The starting design was a 126-residue nanobody directed at the flagellar assembly factor FliW from Bacilli. Nothing was measured in a laboratory, so every structure and effect described here is a computed prediction.

Target sequence: MKLRTKHLGEVEVEESAIYTFEQGLPAFEEETSFVLLPFSSDDTFWMLQSMRTPKLALVIADPFVFFPDYRVELTDVVIEQLAIEKEEDVAIFSVLTLQEPFTNTTANLQAPIVLNAAEKKGKQMVGTDTAFKTKHPLFPRDQKQAATEAKGGSSC

Starting binder sequence: QVQLQESGGGLVQPGSSLRLSCAASGFTFDEYFMHWVRQAPGKGPEWVSIISERSDVINYATSVKGRFSISRDNPSKTLYLQMNSLRPEDSAVYYCARDTYPWLPDYFLDLDFEYRGQGTQVTVSS

The two are predicted to dock like this:
Amino acid sequence: MKLRTKHLGEVEVEESAIYTFEQGLPAFEEETSFVLLPFSSDDTFWMLQSMRTPKLALVIADPFVFFPDYRVELTDVVIEQLAIEKEEDVAIFSVLTLQEPFTNTTANLQAPIVLNAAEKKGKQMVGTDTAFKTKHPLFPRDQKQAATEAKGGSSC
Amino acid sequence: QVQLQESGGGLVQPGSSLRLSCAASGFTFDEYFMHWVRQAPGKGPEWVSIISERSDVINYATSVKGRFSISRDNPSKTLYLQMNSLRPEDSAVYYCARDTYPWLPDYFLDLDFEYRGQGTQVTVSS
Repeated sequence: MKLRTKHLGEVEVEESAIYTFEQGLPAFEEETSFVLLPFSSDDTFWMLQSMRTPKLALVIADPFVFFPDYRVELTDVVIEQLAIEKEEDVAIFSVLTLQEPFTNTTANLQAPIVLNAAEKKGKQMVGTDTAFKTKHPLFPRDQKQAATEAKGGSSC
Repeated sequence: QVQLQESGGGLVQPGSSLRLSCAASGFTFDEYFMHWVRQAPGKGPEWVSIISERSDVINYATSVKGRFSISRDNPSKTLYLQMNSLRPEDSAVYYCARDTYPWLPDYFLDLDFEYRGQGTQVTVSS
């Protein structure tokens, strides 16, 4: 099917990329259907795009690429709400706050997006580990320098 | 430089109405989602409302739905919050806030917006 989006224009959507957020997202509880769209060629960055609202999208990333010590423990409530049966069906993403320049972008490690790829369900959960905050720099100082030089400025 | 300046607060009785304004400058106002956030003394910030750049996406915190109305006037670069049926628990400093990036809402649980004004005090006392 075709979907109009603000940030990517009109895109072709596969049914397998559509997720149900039965409780929506905080502040957007009425938005219960989102599509996961590629935002980079290496599958590191994605857009979680509302199926209903073209202007509503979140830029998300695989946090384990950027934060090797990051850990998420799913509560029994989250496991039940997402109908998770196998660990391999779980995908974890961090919501990004984009900055200009992109190398100043931060990731929210406190409240990851949790997806069940088998049941096509999703939720934002809040972790309890106080070491993980809402604004972790995506690129440390040396990484920022290398990313800027290698790409000619942009990785989005 | 981004500037946001709230006004319209005051001391009112329960059941009263107030209209807050937020004057914006230093950026392309009609490219950004805008928010109202409030903070009572000794409490953390509380998100109140969001409005898209063309006012076609609007949402409210459950505590204010049906009583508060967010609006904007893009030609005058002004954001508004109409607050009706005010209650003592609405007493707070009210801030307008801009998202960090155009057309993408910031999604913080701690509500630590980079771009916000100095706030306007609303006090509802019986």

Residues are numbered sequentially along each chain, without an antibody numbering scheme. Binder CDR3 made most of the contacts: W103 lay against target K6, L104 against H7, A57 and L98, Y107 against F28 and L58, and L109 against P26, A111 and V126. In CDR2, E53 and D56 formed salt bridges with target K55. From the framework, W47 rested on target A27 and K65 paired with target E30. This design was the first reference, the running best from which each mutant was made and against which it was compared.

The first mutant combined D106N, F108M and E114I in CDR3. D106 had grazed target T97, F108 had rested on T97 and K135, and E114 had hydrogen-bonded to Q99. This variant was predicted to lose much of its affinity. It could not be placed reliably on the target, and the loss could not be assigned to any one mutation.

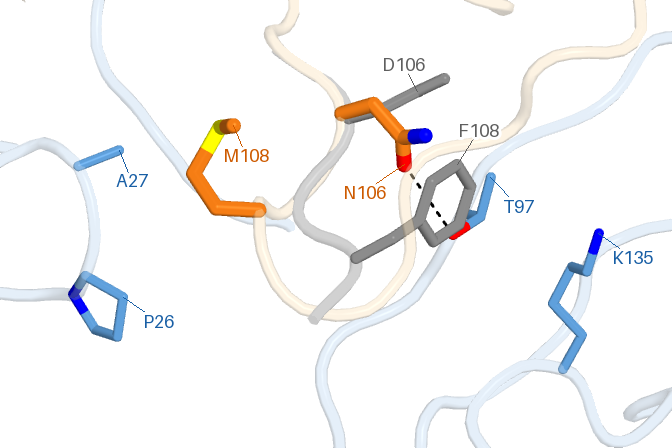
F108M and D106N are shown with target P26, A27, T97 and K135, with old side chains in gray, new ones in orange and target residues in blue. Each close-up shows one of several predicted models, with close polar atoms joined by dashes; the text goes by what most predictions agree on, which may be fewer bonds.

F108E put a carboxylate in place of the ring lying on target T97 and K135. Under this mutation, interaction with the target was predicted to be strongly disfavoured. No dependable pose emerged, but the result suggested that the site suited a nonpolar side chain despite the nearby lysine.

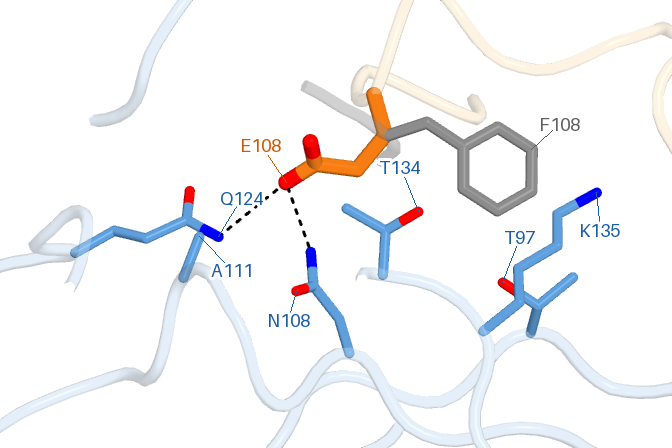
F108E is shown with target T97, N108, Q124 and K135.

One change was made in CDR2: I50V, which shortened a side chain resting on target F28. The predicted outcome for binding was a decline. The mutant's placement was uncertain, although the missing methyl group may have been needed to reach the aromatic ring.

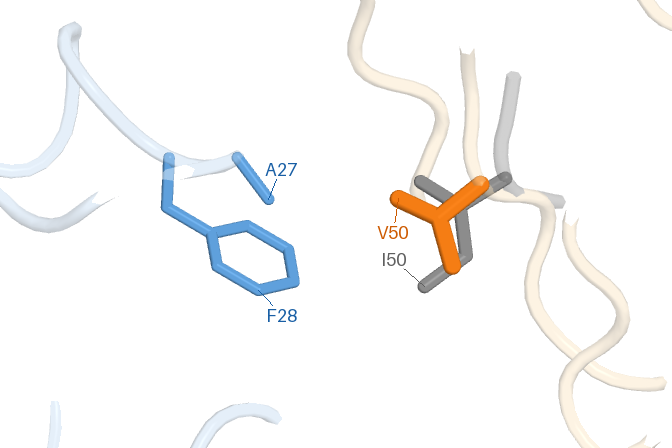
I50V is shown with target A27 and F28.

D56Y replaced a CDR2 aspartate that lay against target K55 and formed a salt bridge with it. The mutant was predicted to lose affinity sharply. Its contacts could not be established, but removal of the charge pair was a plausible cause.

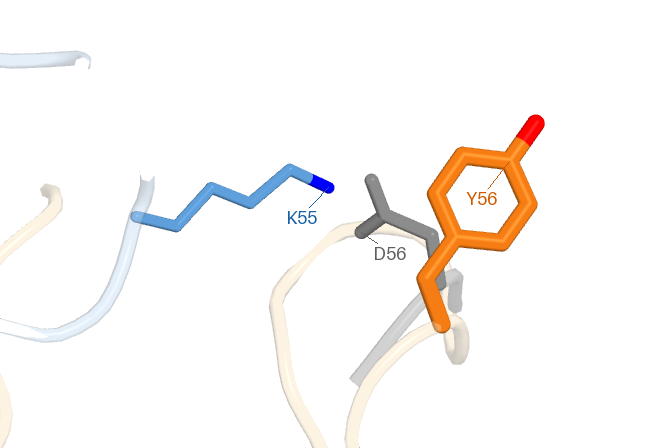
D56Y is shown with target K55.

R54F in CDR2 was combined with Y107D and D112N in CDR3. R54 had only brushed target K55, Y107 had lain on F28 and L58, and D112 had held K135 through a salt bridge and a backbone hydrogen bond. Under these mutations, the modelled interaction was favoured, and the mutant became the reference. D107 sat against target V95 and hydrogen-bonded to target N108 and Q124. F54 remained marginal and N112 made little contact, while binder D110 took over the salt bridge to K135. The new hydrogen bonds offered a likely explanation, though this mutant alone could not separate the three mutations.

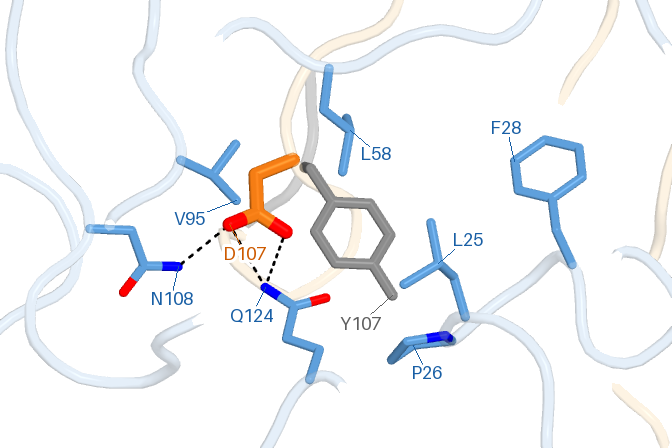
Y107D is shown with target F28, L58, V95, N108 and Q124.

A further change was made in CDR3: F108P, at a phenylalanine that now lay on target P26 and A27. The predicted outcome for binding was an improvement, and the mutation was carried forward. P108 nestled against target P26 and L58, while binder F33 replaced E53 in packing against target K55. Proline probably supplied a compact nonpolar surface and may also have stiffened the loop in a useful shape.

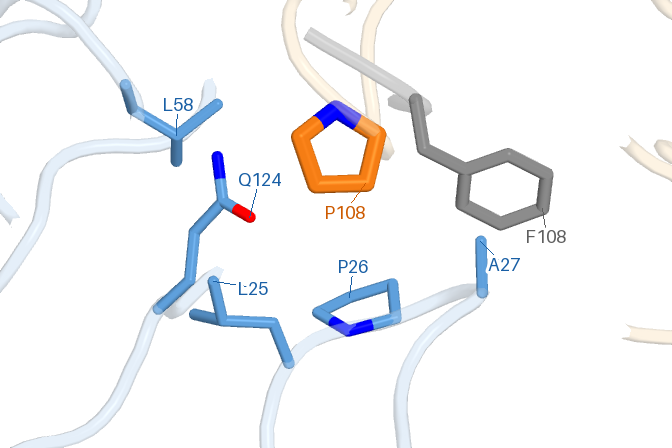
F108P is shown with target P26, A27 and L58.

D107Q lengthened and neutralised the side chain that contacted target V95 and N108 and hydrogen-bonded to N108 and Q124. The mutant was predicted to lose affinity. Q107 kept the bond to Q124 but left V95 and N108 for target L58, and neighbouring binder contacts shifted. Glutamine may have been too long to serve both polar partners.

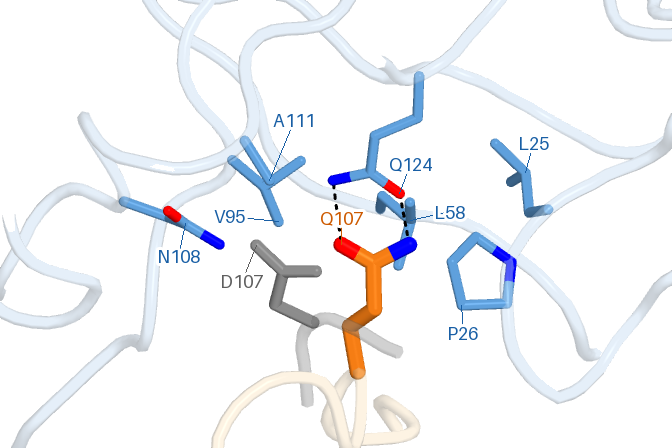
D107Q is shown with target L58, V95, N108 and Q124.

D107I placed a branched hydrocarbon at the same position, where aspartate had linked target N108 and Q124. Under this mutation, the computed interaction was heavily disfavoured. No trustworthy pose was obtained, and isoleucine's inability to form side-chain hydrogen bonds was a likely reason for the loss.

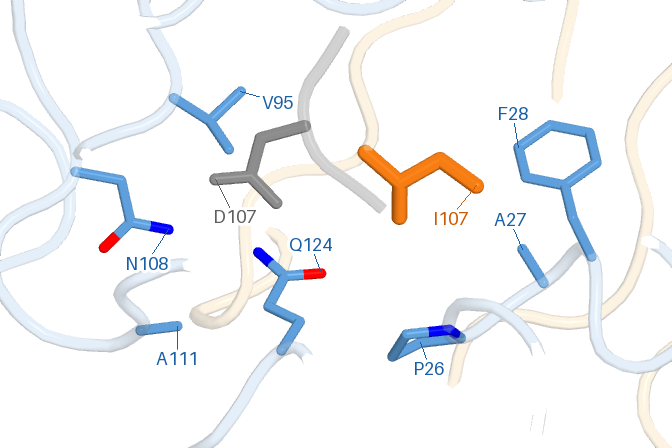
D107I is overlaid on the reference pose, with target V95, N108, A111 and Q124.

Three changes were made in CDR3: T100S, W103R and D107Y. T100 had rested on target T97, W103 had lain along K6 with a backbone hydrogen bond to H7, and D107 had bonded to N108 and Q124. The predicted outcome for binding was a steep decline. S100 and R103 kept only glancing contacts, while Y107 lay against target P26, V95 and Q124 and hydrogen-bonded only to Q124. Any of the three could have contributed.

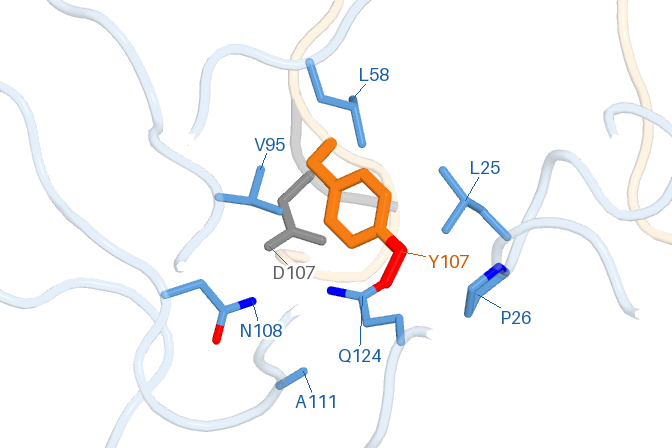
D107Y of the triple mutant is shown with target P26, V95, N108 and Q124.

D107Y was also made alone, again removing the aspartate beside target V95, N108 and Q124. The mutant was predicted to lose a great deal of affinity. Tyrosine contacted target P26, A111 and Q124 and kept the Q124 hydrogen bond, but not the one to N108. This mutation was thus sufficient for a large loss, supporting the inference that the site preferred a short polar group able to reach both partners.

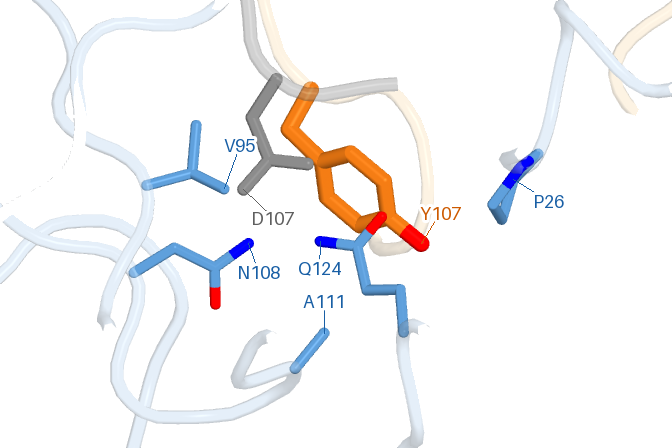
D107Y alone is shown with target P26, V95, N108, A111 and Q124.

D107Y was then combined with P108F and N112G. In the reference, D107 bonded to target N108 and Q124, P108 touched P26 and L58, and the backbone of N112 bonded to K135. Under these mutations, interaction was predicted to be strongly disfavoured. The mutant had no well-defined pose, but the loss agreed with the single mutations at binder positions 107 and 108. The effect of the glycine remained unknown.

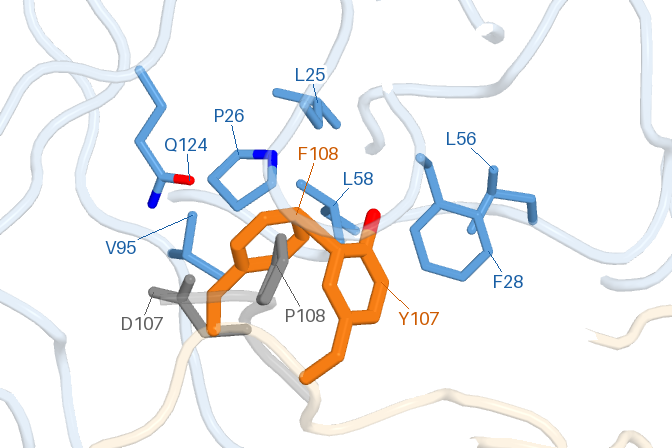
P108F and D107Y are shown with target P26, F28, L58, V95 and Q124.

Another change was made in CDR3: D110S, at an aspartate that hydrogen-bonded to target T134 and formed a salt bridge with K135. The expected outcome for binding was a decline. S110 merely skimmed K135, presumably because serine lacked both the reach and the charge.

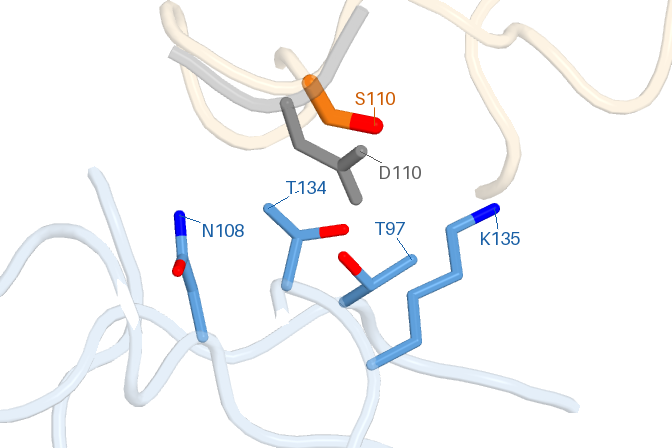
D110S is shown with target T97, N108, T134 and K135.

S52F enlarged a CDR2 residue that had made only faint contact with target K55. The mutant was predicted to gain affinity by a wide margin and became the reference. F52 lay against target F28 and K55, and packing on that lysine passed from binder F33 and V57 to F52 and E53. The ring probably filled unused space between the target's phenylalanine and the hydrocarbon stem of its lysine.

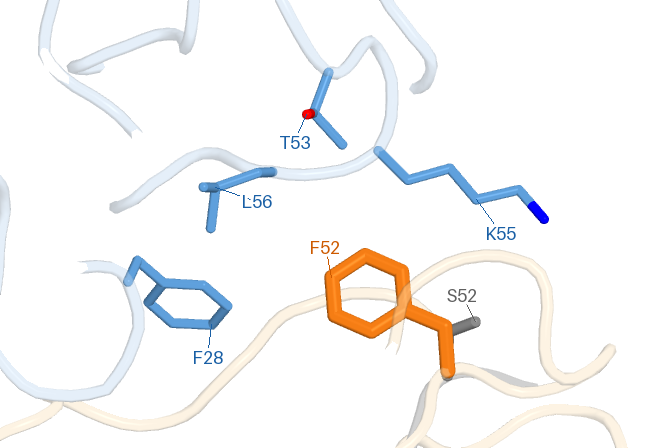
S52F is shown with target F28, T53, K55 and L56.

F33Y in CDR1 was combined with F52S and E53D in CDR2. F33 had grazed target K55, F52 had covered F28 and K55, and E53 had both packed and ion-paired with K55. Under these mutations, the modelled interaction was greatly disfavoured. Y33 gained a hydrogen bond to the backbone of K55 and D53 kept the salt bridge, but S52 made no lasting contact. Given the effect of S52F alone, removal of the ring probably explained much of the loss.

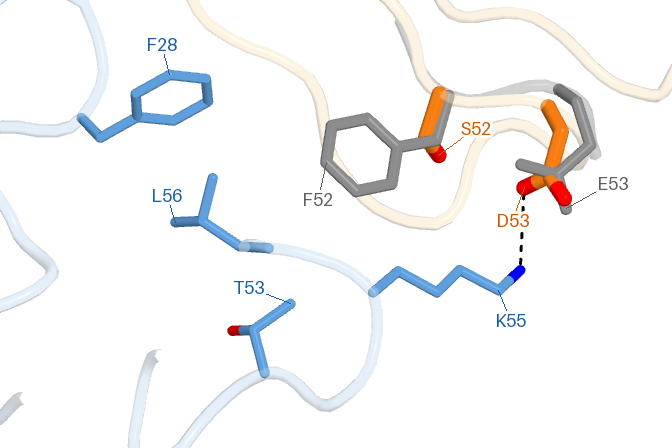
E53D and F52S are shown with target F28, T53, K55 and L56.

A single change was made in CDR3: L104I, at a leucine seated against target H7, V59 and L98. The predicted outcome for binding was essentially no change, and the reference was kept. I104 retained only H7, and the salt bridge from binder K65 to target E30 was lost. New packing of binder F52 against target L56 and binder P105 against target F28 may have compensated.

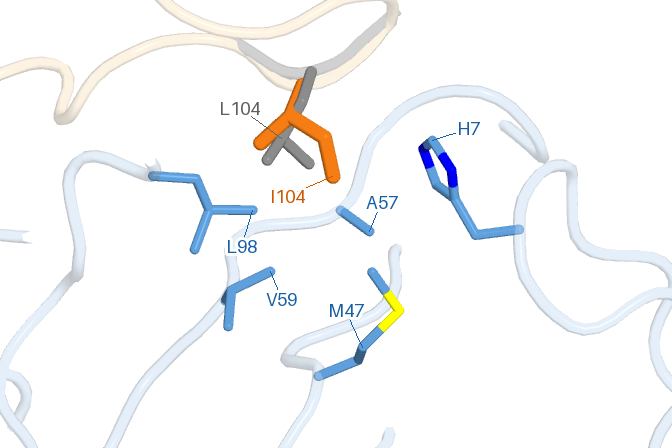
L104I is shown with target H7, A57, V59 and L98.

D56W substituted a bulky aromatic residue for the CDR2 aspartate paired with target K55. The mutant was predicted to lose much of its affinity. W56 found no stable partner, and the K65 salt bridge to target E30 disappeared, although binder N59 gained a hydrogen bond to target E29. Together with D56Y, this suggested that a large ring could not stand in for the small acid.

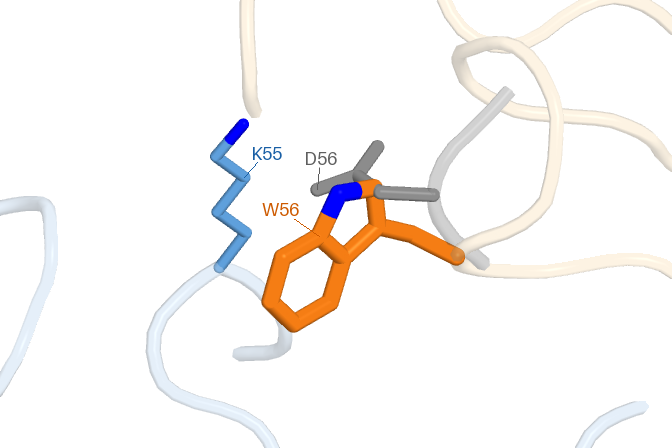
D56W is shown with target K55.

P105T, P108L and D110N were combined in CDR3. P105 had lightly touched target F28 and L56 to L58, P108 had rested on P26, F28 and L58, and D110 had engaged T134 and K135. Under these mutations, interaction was predicted to be disfavoured. T105 stayed peripheral, L108 contacted only target A27, and N110 kept its packing and hydrogen bond but not the salt bridge. Lost charge, altered packing and a looser loop were all possible causes.

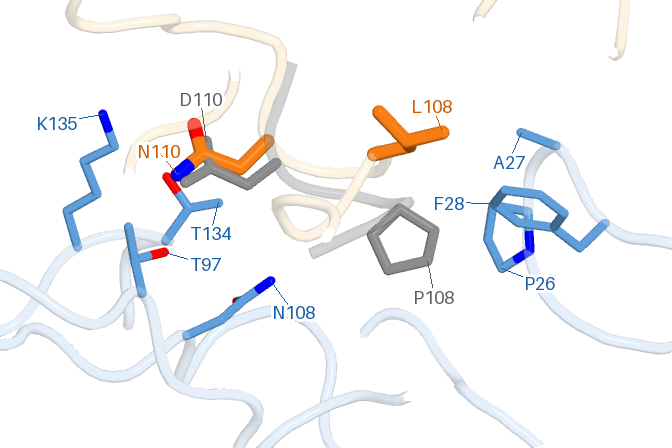
D110N and P108L are shown with target P26, A27, F28, T134 and K135.

One change was made to the binder: L104T, at the CDR3 leucine contacting target H7, V59 and L98. The predicted outcome for binding was a decline. T104 hydrogen-bonded to H7 but lost the leucine's packing. Because isoleucine had also given up V59 and L98 without penalty, threonine's smaller size and greater polarity were the likelier explanation.

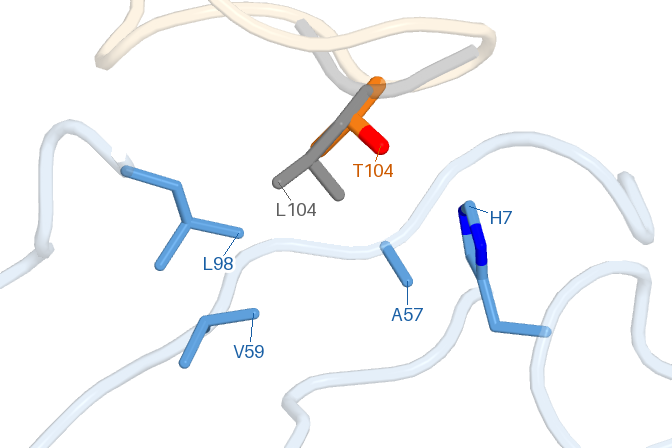
L104T is shown with target H7, A57, V59 and L98.

The best design overall was the reference established by S52F, which carried S52F, R54F, Y107D, F108P and D112N. Its interface was modelled with confidence, and its predicted binding was far better than that of the starting design.

Final binder sequence: QVQLQESGGGLVQPGSSLRLSCAASGFTFDEYFMHWVRQAPGKGPEWVSIIFEFSDVINYATSVKGRFSISRDNPSKTLYLQMNSLRPEDSAVYYCARDTYPWLPDDPLDLNFEYRGQGTQVTVSS

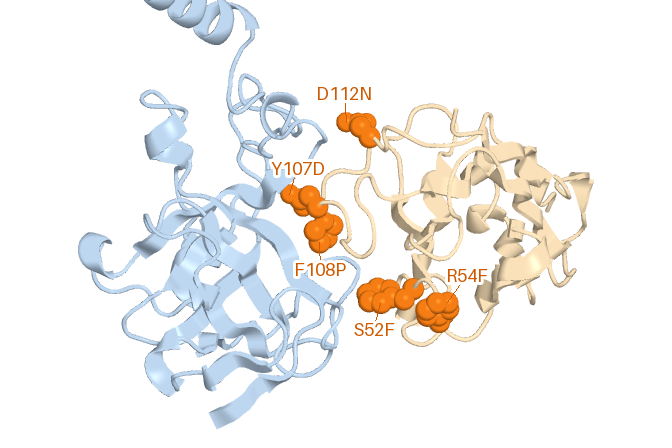
The whole final complex is shown with the target in pale blue, the binder in pale orange and side chains that differ from the start as orange spheres.

Overall, the predictions favoured nonpolar cover for target P26, A27, F28 and L58, supplied by binder W47, isoleucine at 50, an aromatic ring at 52 and proline at 108. They also favoured acids facing the target's lysines, with E53 and D56 at K55 and D110 at K135. Binder position 107 did best with a short aspartate that hydrogen-bonded to both target N108 and Q124, and position 104 with leucine or isoleucine beside target H7. R54F and D112N were never tested alone, so their value remained open. The predictions argued against large rings at 56, longer or hydrophobic side chains at 107, glutamate at 108, and smaller side chains at 50, 52, 104 or 110.